The most distinctive residue of this site was a phenylalanine on one of the target's helices, its ring surrounded by side chains from the N-terminal end of the binder. The target was a glycosyltransferase from Cyanophyceae, possibly just one domain of it, and the starting design was a 91-residue minibinder.

Target sequence: MTHFGIICPAATGHLNPMTTLGYELQRRGHRVTVLGIEDAQPKVLAAGLEFQVIGKSDFPKGATKDLFTQLGNLSGFKVLQYTIKWITKAAKMSLRDAPEAIKAVGIGV

Starting binder: MDKNYSKKEQKEIKKIKKQLKEYKEIQKKIIKKLSNGKGEEITDGFEVVIVPGSDEKNPDPIPVGKKGYPDLSKEEAEKIADKILEFAKNN

The two are predicted to dock like this:
């Protein structure tokens, strides 16, 4: 049995495949914790996975709704540019916050 | 990417490529920081990092998903899980 951490910081476009993968790892007898922003929690818990929030100050509850609202006001390549800026912000936050969260949940202790 | 884009669109694509390069460099830093100092580049540009934590091992990050990876079928998830468990066993 291994305790896997899945770091999916932006919770945009990849959360579904990662929860499917996490569910399969748990079916195989492994422990899985998803590390992500608060808005990802309901889908992660619904998939039967453990969740550890990161970046709560940078990405408060409602941040993904705000993202999609802003994307709805954009068109063309600006949609992609804004999305990349968002996931870059999430990646920078993960670099800062994920190591402590991994320790806090006991992954690799 | 299709080469039918106008010159104005080609400039926007160049900006997007620069933004993606920055994002990928941050992902490499995340992998290196979480890999217990060993750091292994097995991915070809994943947006998601899995840390195969173990009480007894110093696990390296395992790449999962590729760009444009919206959903996984059960069969695809099983194959990727096999790959992840193989990497965890060998590292």
């Amino acid at each position: 049995m291994t305790h896997f951490g899945i770091i999916c910081p932006a919770a945009t476009g990849h959360l579904n495949p990662m929860t499917t993968l996490g569910y399969e790892l748990q079916r195989r007898g492994h422990r899985v914790t998803v590390l992500g922003i608060e808005d990802a929690q309901p889908k992660v818990l619904a998939a039967g996975l453990e969740f550890q929030v990161i970046g709560k100050s940078d990405f408060p509850k409602g941040a993904t709704k705000d993202l999609f609202t802003q994307l709805g006001n954009l068109s063309g390549f600006k949609v992609l540019q804004y999305t990349i800026k968002w996931i870059t912000k999430a990646a920078k936050m993960s670099l800062r916050d994920a190591p402590e969260a991994i320790k806090a949940v006991g992954i690799g202790v | 990417m299709d080469k039918n884009y106008s010159k104005k669109e080609q400039k926007e694509i160049k900006k997007i490529k620069k933004q993606l390069k920055e994002y990928k460099e941050i992902q490499k830093k995340i992998i290196k920081k979480l890999s217990n100092g060993k750091g292994e580049e097995i991915t070809d540009g994943f947006e998601v990092v899995i840390v195969p934590g173990s009480d007894e091992k110093n696990p390296d990050p395992i790449p999962v998903g590729k760009k444009g990876y919206p959903d996984l079928s059960k069969e695809e998830a099983e194959k990727i899980a096999d790959k992840i468990l193989e990497f965890a066993k060998n590292n």

Nothing was measured: all structures were computed, and each mutation's effect was inferred from how a model rated the predicted interface.

That phenylalanine was target F77. From there the binder's first helix ran along target I84, A91 and L95, while its second helix lay against target F4, L21 and L25. Every mutation below was in the binder, and each mutant was compared with the parent, the best design up to that point.

## Mutant 1: I26V+I50P+L85E

I26V+I50P+L85E was predicted to be deleterious, and the model could not place the mutant with confidence. In the parent, binder I26 touched target A91 and K92, binder I50 had no consistent partner, and binder L85 rested against target F4, L25 and H30. A charge on that largely nonpolar patch or a proline in the binder's second strand could each have been costly, but their effects could not be separated.

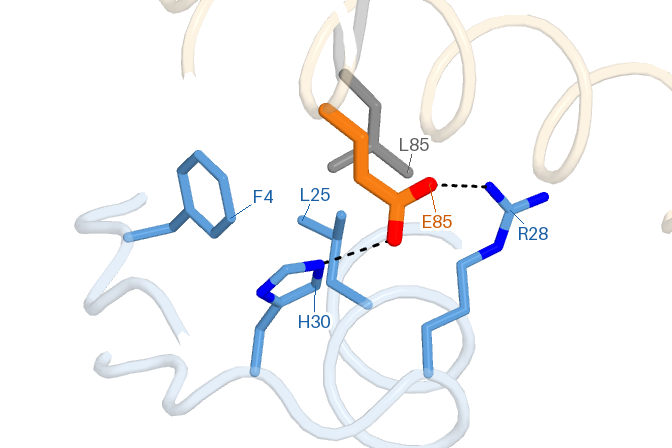
L85E beside target F4, L25, R28 and H30, with the old side chain in gray, the new one in orange and target residues in blue. Each close-up shows one of several predicted models, with close polar atoms joined by dashes; the text counts only contacts that most of the models share.

## Mutant 2: L85I

L85I left the modelled interaction about the same, and the parent was kept. Isoleucine met the same target residues as leucine, F4, L25 and H30. The pose shifted, and binder K33 gained a hydrogen bond to the backbone of target L95. The patch apparently accepted either branching pattern in a hydrophobic side chain of this size.

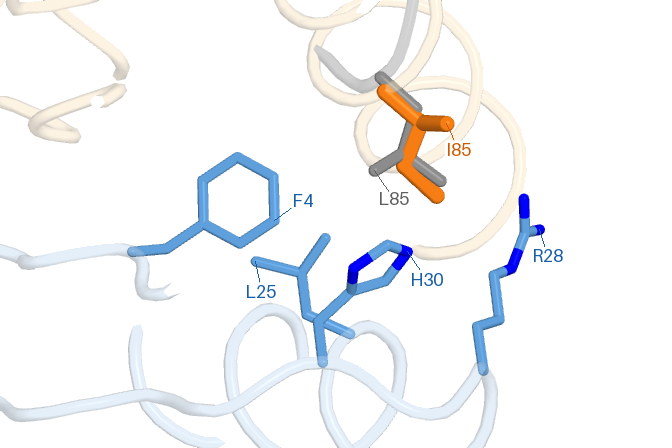
L85I with target F4, L25, R28 and H30.

## Mutant 3: I50E

With I50E, the binder was less likely to bind, by the model, and again had no reliable placement. Binder I50 had made no lasting contact with the target, so contacts did not explain the loss. Both mutants altered here lost a dependable pose, suggesting that isoleucine supported the binder's own fold or kept a nonpolar face toward the target.

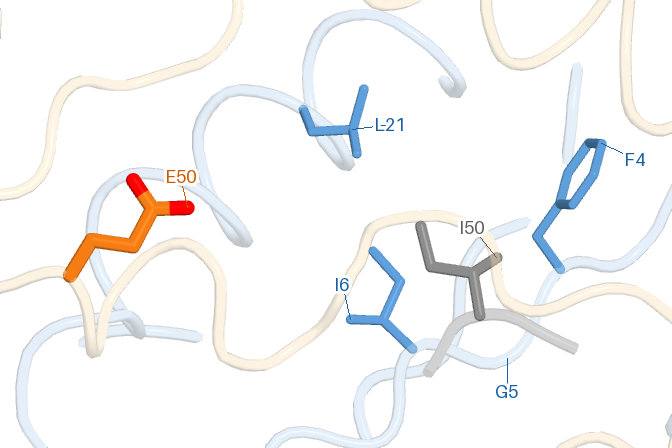
I50E, laid onto the parent's pose, near target F4, G5, I6 and L21.

## Mutant 4: P63I

P63I gave a large predicted gain and became the parent. The proline, in the binder's third strand, had no regular contact with the target. In a shifted pose, isoleucine nestled against target F4, I6 and L21, and its backbone hydrogen-bonded to those of target G5 and I7. Binder Q27 and I30 also reached target P9, and binder F46 reached target P17.

Proline lacks the amide hydrogen that a strand donates to its neighbor. Replacing it probably let the binder pair with the target's strand, while supplying a hydrophobic, β-branched side chain well suited to a sheet.

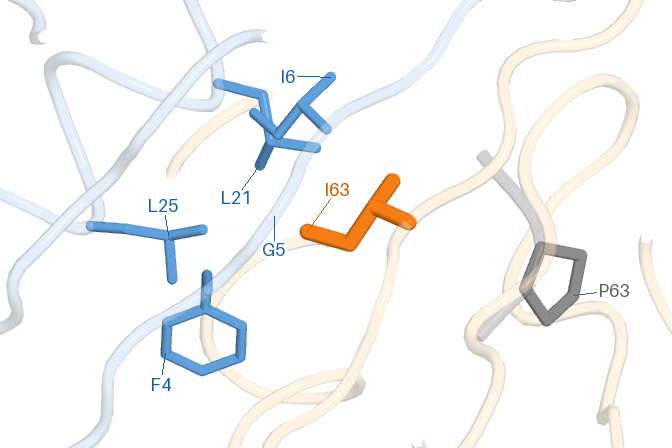
P63I with target F4, G5, I6, L21 and L25, the old binder laid onto the new pose.

## Mutant 5: E22N+L34E+D71F

The modelled interaction got much weaker with E22N+L34E+D71F. Binder position 22 gave up its salt bridge to target K92 and only grazed target T88. At binder position 34, glutamate kept target P99 but lost I102, and phenylalanine at 71 scarcely reached target P17. Binder P61 also lost its backbone hydrogen bond to target G5. Removing an ion pair and putting charge against a nonpolar surface were both plausible causes.

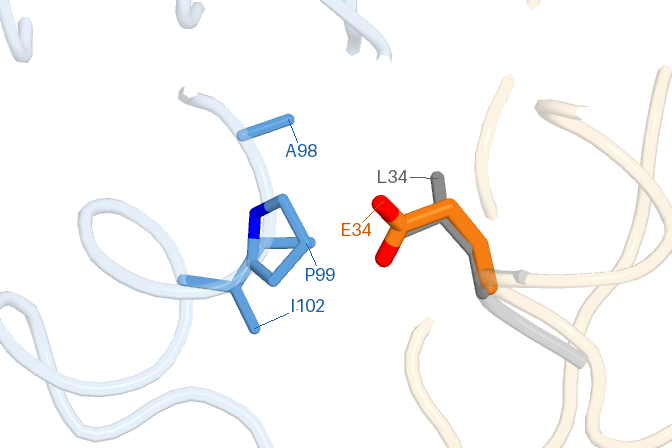
L34E near target A98, P99 and I102.

## Mutant 6: P52I

P52I was predicted to bind more weakly. Unlike the proline, the isoleucine in this binder loop touched target F4, and binder L34 and V48 picked up target A98 and M18, respectively. However, binder D60 lost its hydrogen bond and contact with target G108, and binder I62 left target G5. This proline may have shaped the loop that led into the pairing strand.

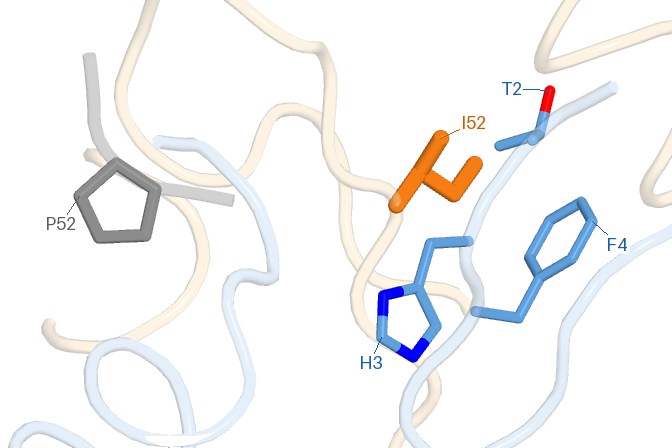
P52I with target T2, H3 and F4, the old binder laid onto the new pose.

## Mutant 7: K67R+L72V+I84Y

A predicted loss followed K67R+L72V+I84Y. Arginine made fuller contact with target H14 than lysine had, and valine retained target P17 and T20. Tyrosine at binder position 84 kept target L21 but lost F4, and binder F46 came away from target L21. The ring may have fitted this hydrophobic region poorly, though it was not tested alone.

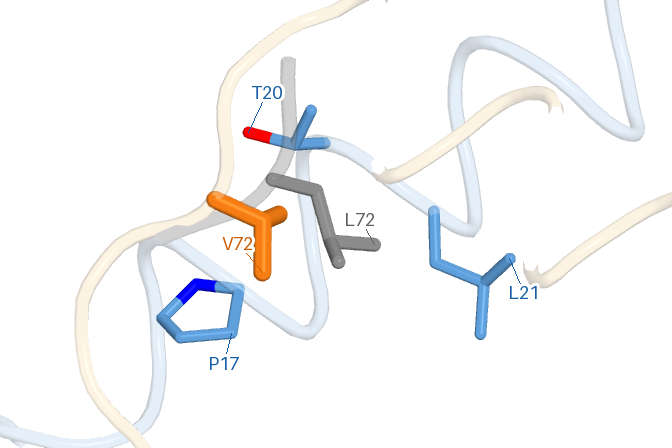
L72V against target P17, T20 and L21.

## Mutant 8: G65A

G65A was predicted to be neutral and was not carried forward. Alanine preserved glycine's backbone hydrogen bond to target I7 and added contacts with target C8 and M18. Meanwhile, binder Q27 left target P9 and binder V64 left target I7. There seemed to be room for a methyl group, but no net reward.

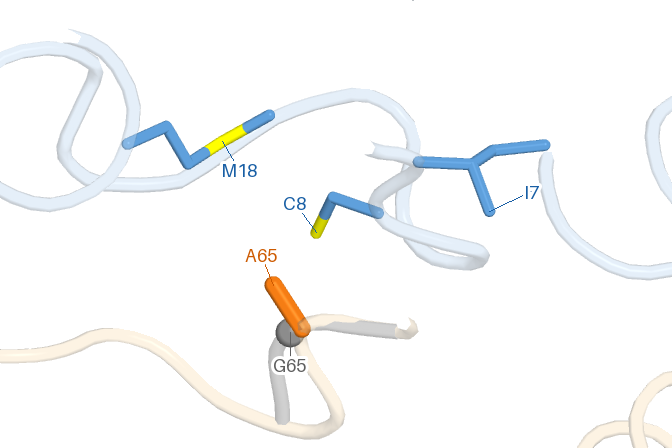
G65A beside target I7, C8 and M18.

## Mutant 9: I62L

I62L weakened the modelled interaction. Isoleucine had touched target G5, I102 and I107, whereas leucine traded target I107 for I7. Binder D60 again lost its hold on target G108, and binder Q27 lost target P9. Since the two side chains are equal in size, shape probably mattered, with β-branching better suited to this strand position.

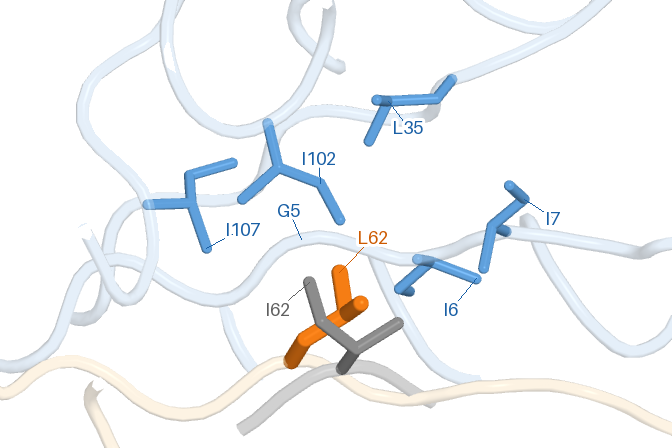
I62L among target G5, I6, I7, L35, I102 and I107.

## Mutant 10: Y23M+L72M+E78D

By the model, Y23M+L72M+E78D made binding less likely. Methionine at binder position 23 kept target I87 but lost A91. The other changes added contacts: binder M72 reached target L21 as well as P17 and T20, and binder D78 formed a salt bridge with target R28, though it stayed near the like charge of target E24. Losing the broad aromatic ring may have outweighed these additions.

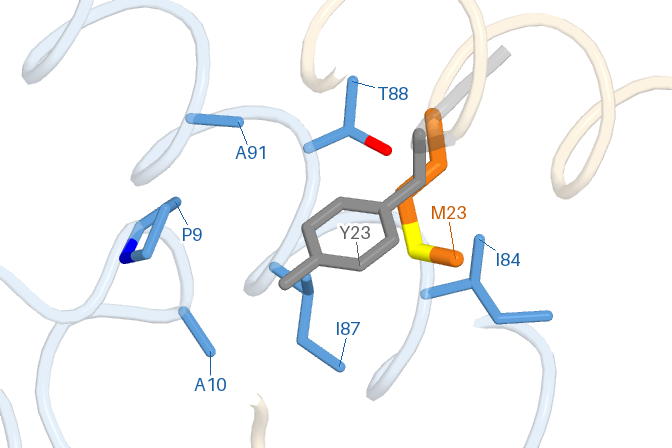
Y23M near target P9, I84, I87, T88 and A91.

## Mutant 11: P70V

P70V came out as a predicted loss. Proline and valine alike only brushed target P17. Elsewhere, binder Q19 gained target Q81 and binder V64 lost target I7. These small differences explained little, although proline's rigidity may have helped to organize the binder loop.

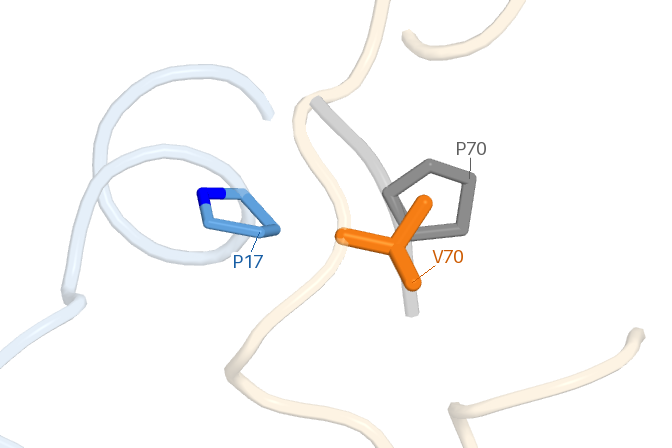
P70V next to target P17.

## Mutant 12: I30M+K67E+E78K

I30M+K67E+E78K was predicted to bind more weakly than the parent. Binder I30 had bridged target P9, A91 and L95, while methionine touched only target S94 and L95. Glutamate at binder position 67 met target A10 and I87 instead of H14. Lysine at 78 removed the like-charge pairing with target E24 but created another with target R27. Binder Q27 and V64 also left target P9, so uncovering that residue may have contributed.

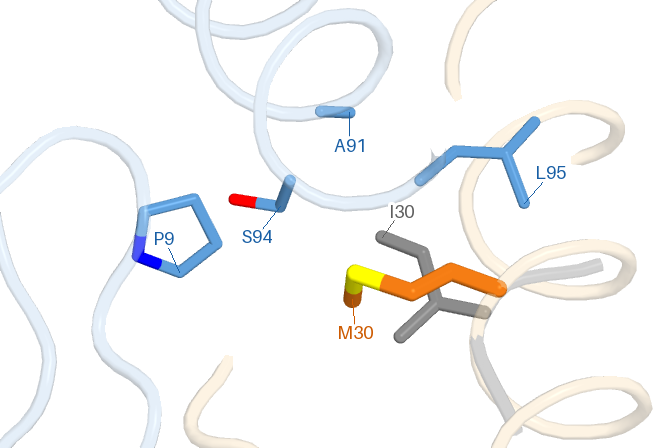
I30M with target P9, A91, S94 and L95.

## Mutant 13: F46Y+E78Y+A81D

The model rated F46Y+E78Y+A81D as deleterious. Binder F46 had contacted target P17, M18 and L21, but tyrosine kept only the first. Tyrosine at binder position 78 leaned on target R28 without the former backbone hydrogen bond. Aspartate at 81 lay against target L21 and L25, where alanine had touched only the latter. Adding polar groups to this greasy face was a likely cost, though no single mutation could be blamed.

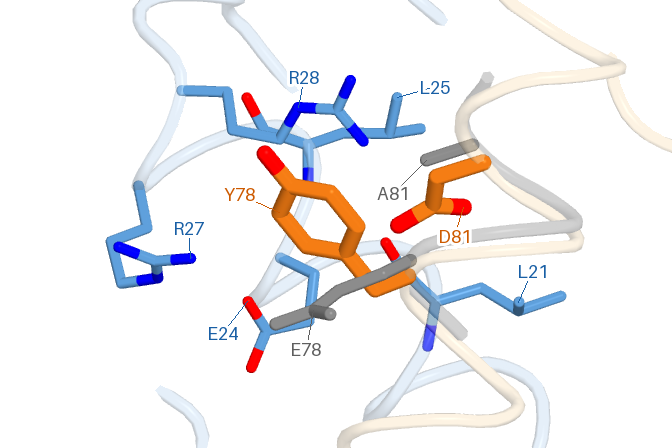
A81D and E78Y near target L21, E24, L25, R27 and R28.

## Mutant 14: Y23S

Y23S produced a large predicted loss. Tyrosine had lain across target I87 and A91, whereas serine barely reached target I87 and T88. Binder I62 also lost target G5. This single mutation suggested that the target's helix needed a large side chain to cover it, consistent with the reduced coverage by methionine in mutant 10.

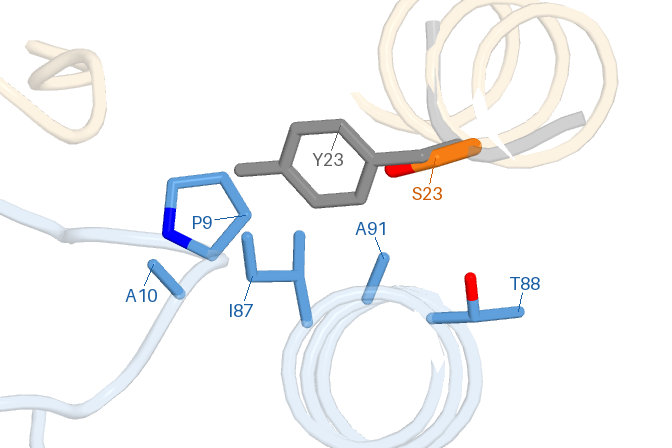
Y23S facing target P9, A10, I87, T88 and A91.

## Mutant 15: Q19E+K67S+I80Y

For Q19E+K67S+I80Y, the modelled interaction got weaker. Binder position 19 moved from target I84 to K85, serine at 67 only skimmed target T12 and I87, and tyrosine at 80 nearly lost the contact isoleucine had made with target L21. Binder Q27 and I30 also left target P9. New contacts from binder Y69 to target M18 and binder A81 to target R28 apparently did not compensate.

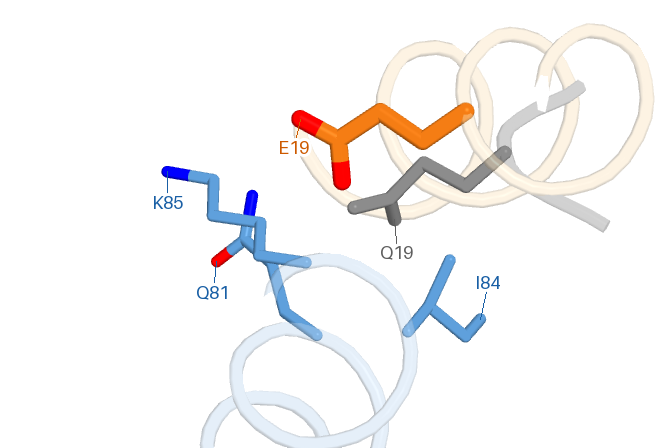
Q19E beside target Q81, I84 and K85.

## Mutant 16: I30Y+I63G+K67S

I30Y+I63G+K67S was far less likely to bind, by the model. Tyrosine at binder position 30 kept target L95 but exchanged P9 and A91 for I7 and S94. Serine at 67 had no stable partner. Glycine at 63 lost both the hydrophobic contacts and the backbone hydrogen bonds to target G5 and I7. Given mutant 4, this was the likeliest cause, though not isolated here. Glycine has an amide hydrogen, so pairing probably also required a supporting side chain.

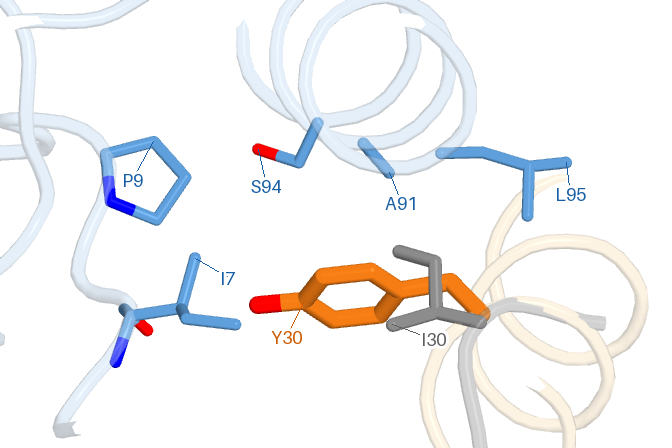
I30Y with target I7, P9, A91, S94 and L95.

## Mutant 17: I26V+F46I+P61Y

I26V+F46I+P61Y was predicted to bind more tightly and became the parent. Valine preserved the contacts with target A91 and K92, while isoleucine at binder position 46 kept target M18 and L21 but released P17. Like the proline before it, binder Y61 touched target T2 and F4 and bonded to the backbone of target G5, but it added a backbone hydrogen bond to target H3. Binder Q19, Y23 and V51 gained target Q81, T88 and G108, respectively, while binder I63 lost target L21 and binder V64 lost target I7. Longer strand pairing was a plausible explanation, but the credit belonged to the set.

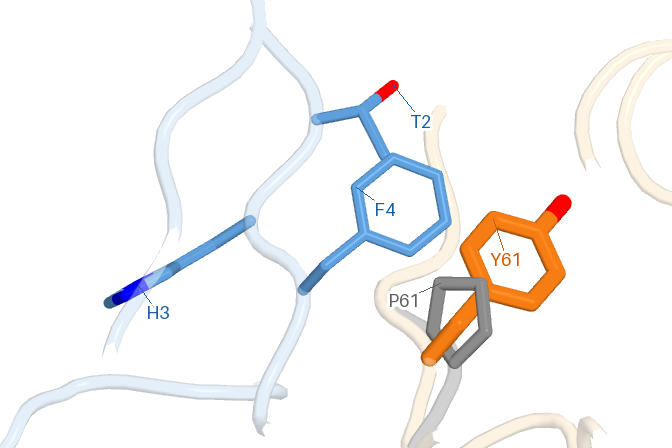
P61Y alongside target T2, H3 and F4.

## Mutant 18: G65A

On the new parent, G65A made no appreciable difference to predicted binding and was not kept. Alanine again retained the backbone hydrogen bond to target I7 and touched target C8 and M18. This time binder D71 lost its contact with target N16 and its hydrogen bond to target T20, perhaps offsetting the addition.

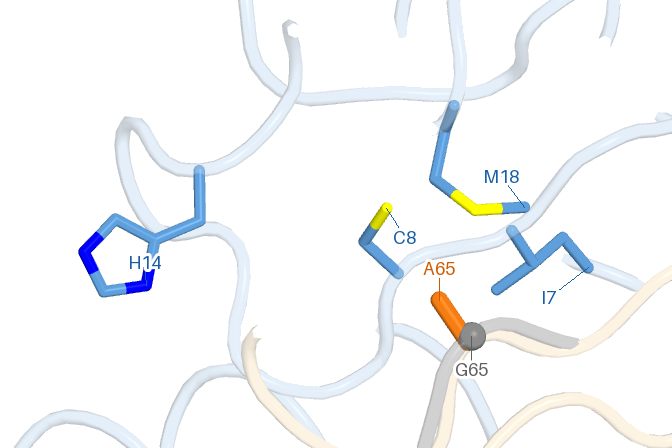
G65A with target I7, C8, H14 and M18.

## The final design

The best design overall was mutant 17, carrying I26V+F46I+P61Y+P63I. It showed a large predicted gain over the start, with a confidently modelled interface.

Final binder: MDKNYSKKEQKEIKKIKKQLKEYKEVQKKIIKKLSNGKGEEITDGIEVVIVPGSDEKNPDYIIVGKKGYPDLSKEEAEKIADKILEFAKNN

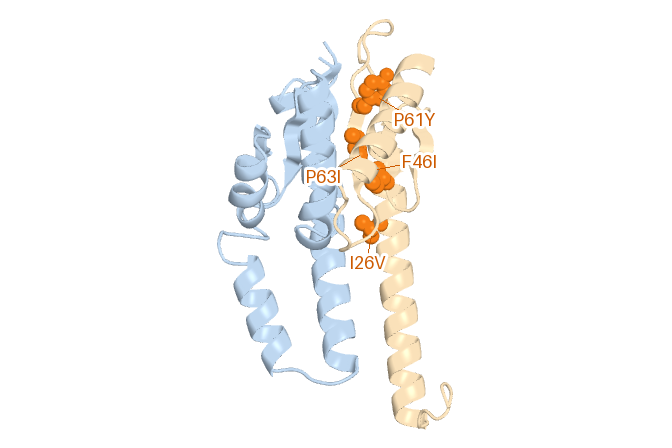
The final complex, with the target in pale blue, the binder in pale orange and side chains that differ from the start as orange spheres.

## What this target wanted

Above all, the predictions favored a binder strand paired with the backbone of target H3, G5 and I7. Isoleucine at binder position 63, against target F4 and I6, had the clearest support. Isoleucine was preferred to leucine at 62, tyrosine at 61 belonged to a beneficial set, and either glycine or alanine served at 65.

Along the binder's first helix, the favored design kept a large aromatic at 23 over target I87 and A91, aliphatic residues at 30 and 34, and glutamate at 22 opposite target K92. Of these, only position 23 was tested alone, and the contacts around target F77 were never varied. The target's F4, M18, L21 and L25 surface was best matched by aliphatic side chains at binder positions 46, 80, 84 and 85, with leucine and isoleucine interchangeable at 85.

The predictions argued against proline or glycine at binder position 63, a small polar residue at 23, and, less certainly, charges or tyrosines crowded against target L21 and L25. They also favored keeping binder I50 and the loop prolines P52 and P70, whose replacement weakened the modelled interaction even though they made little or no contact with the target.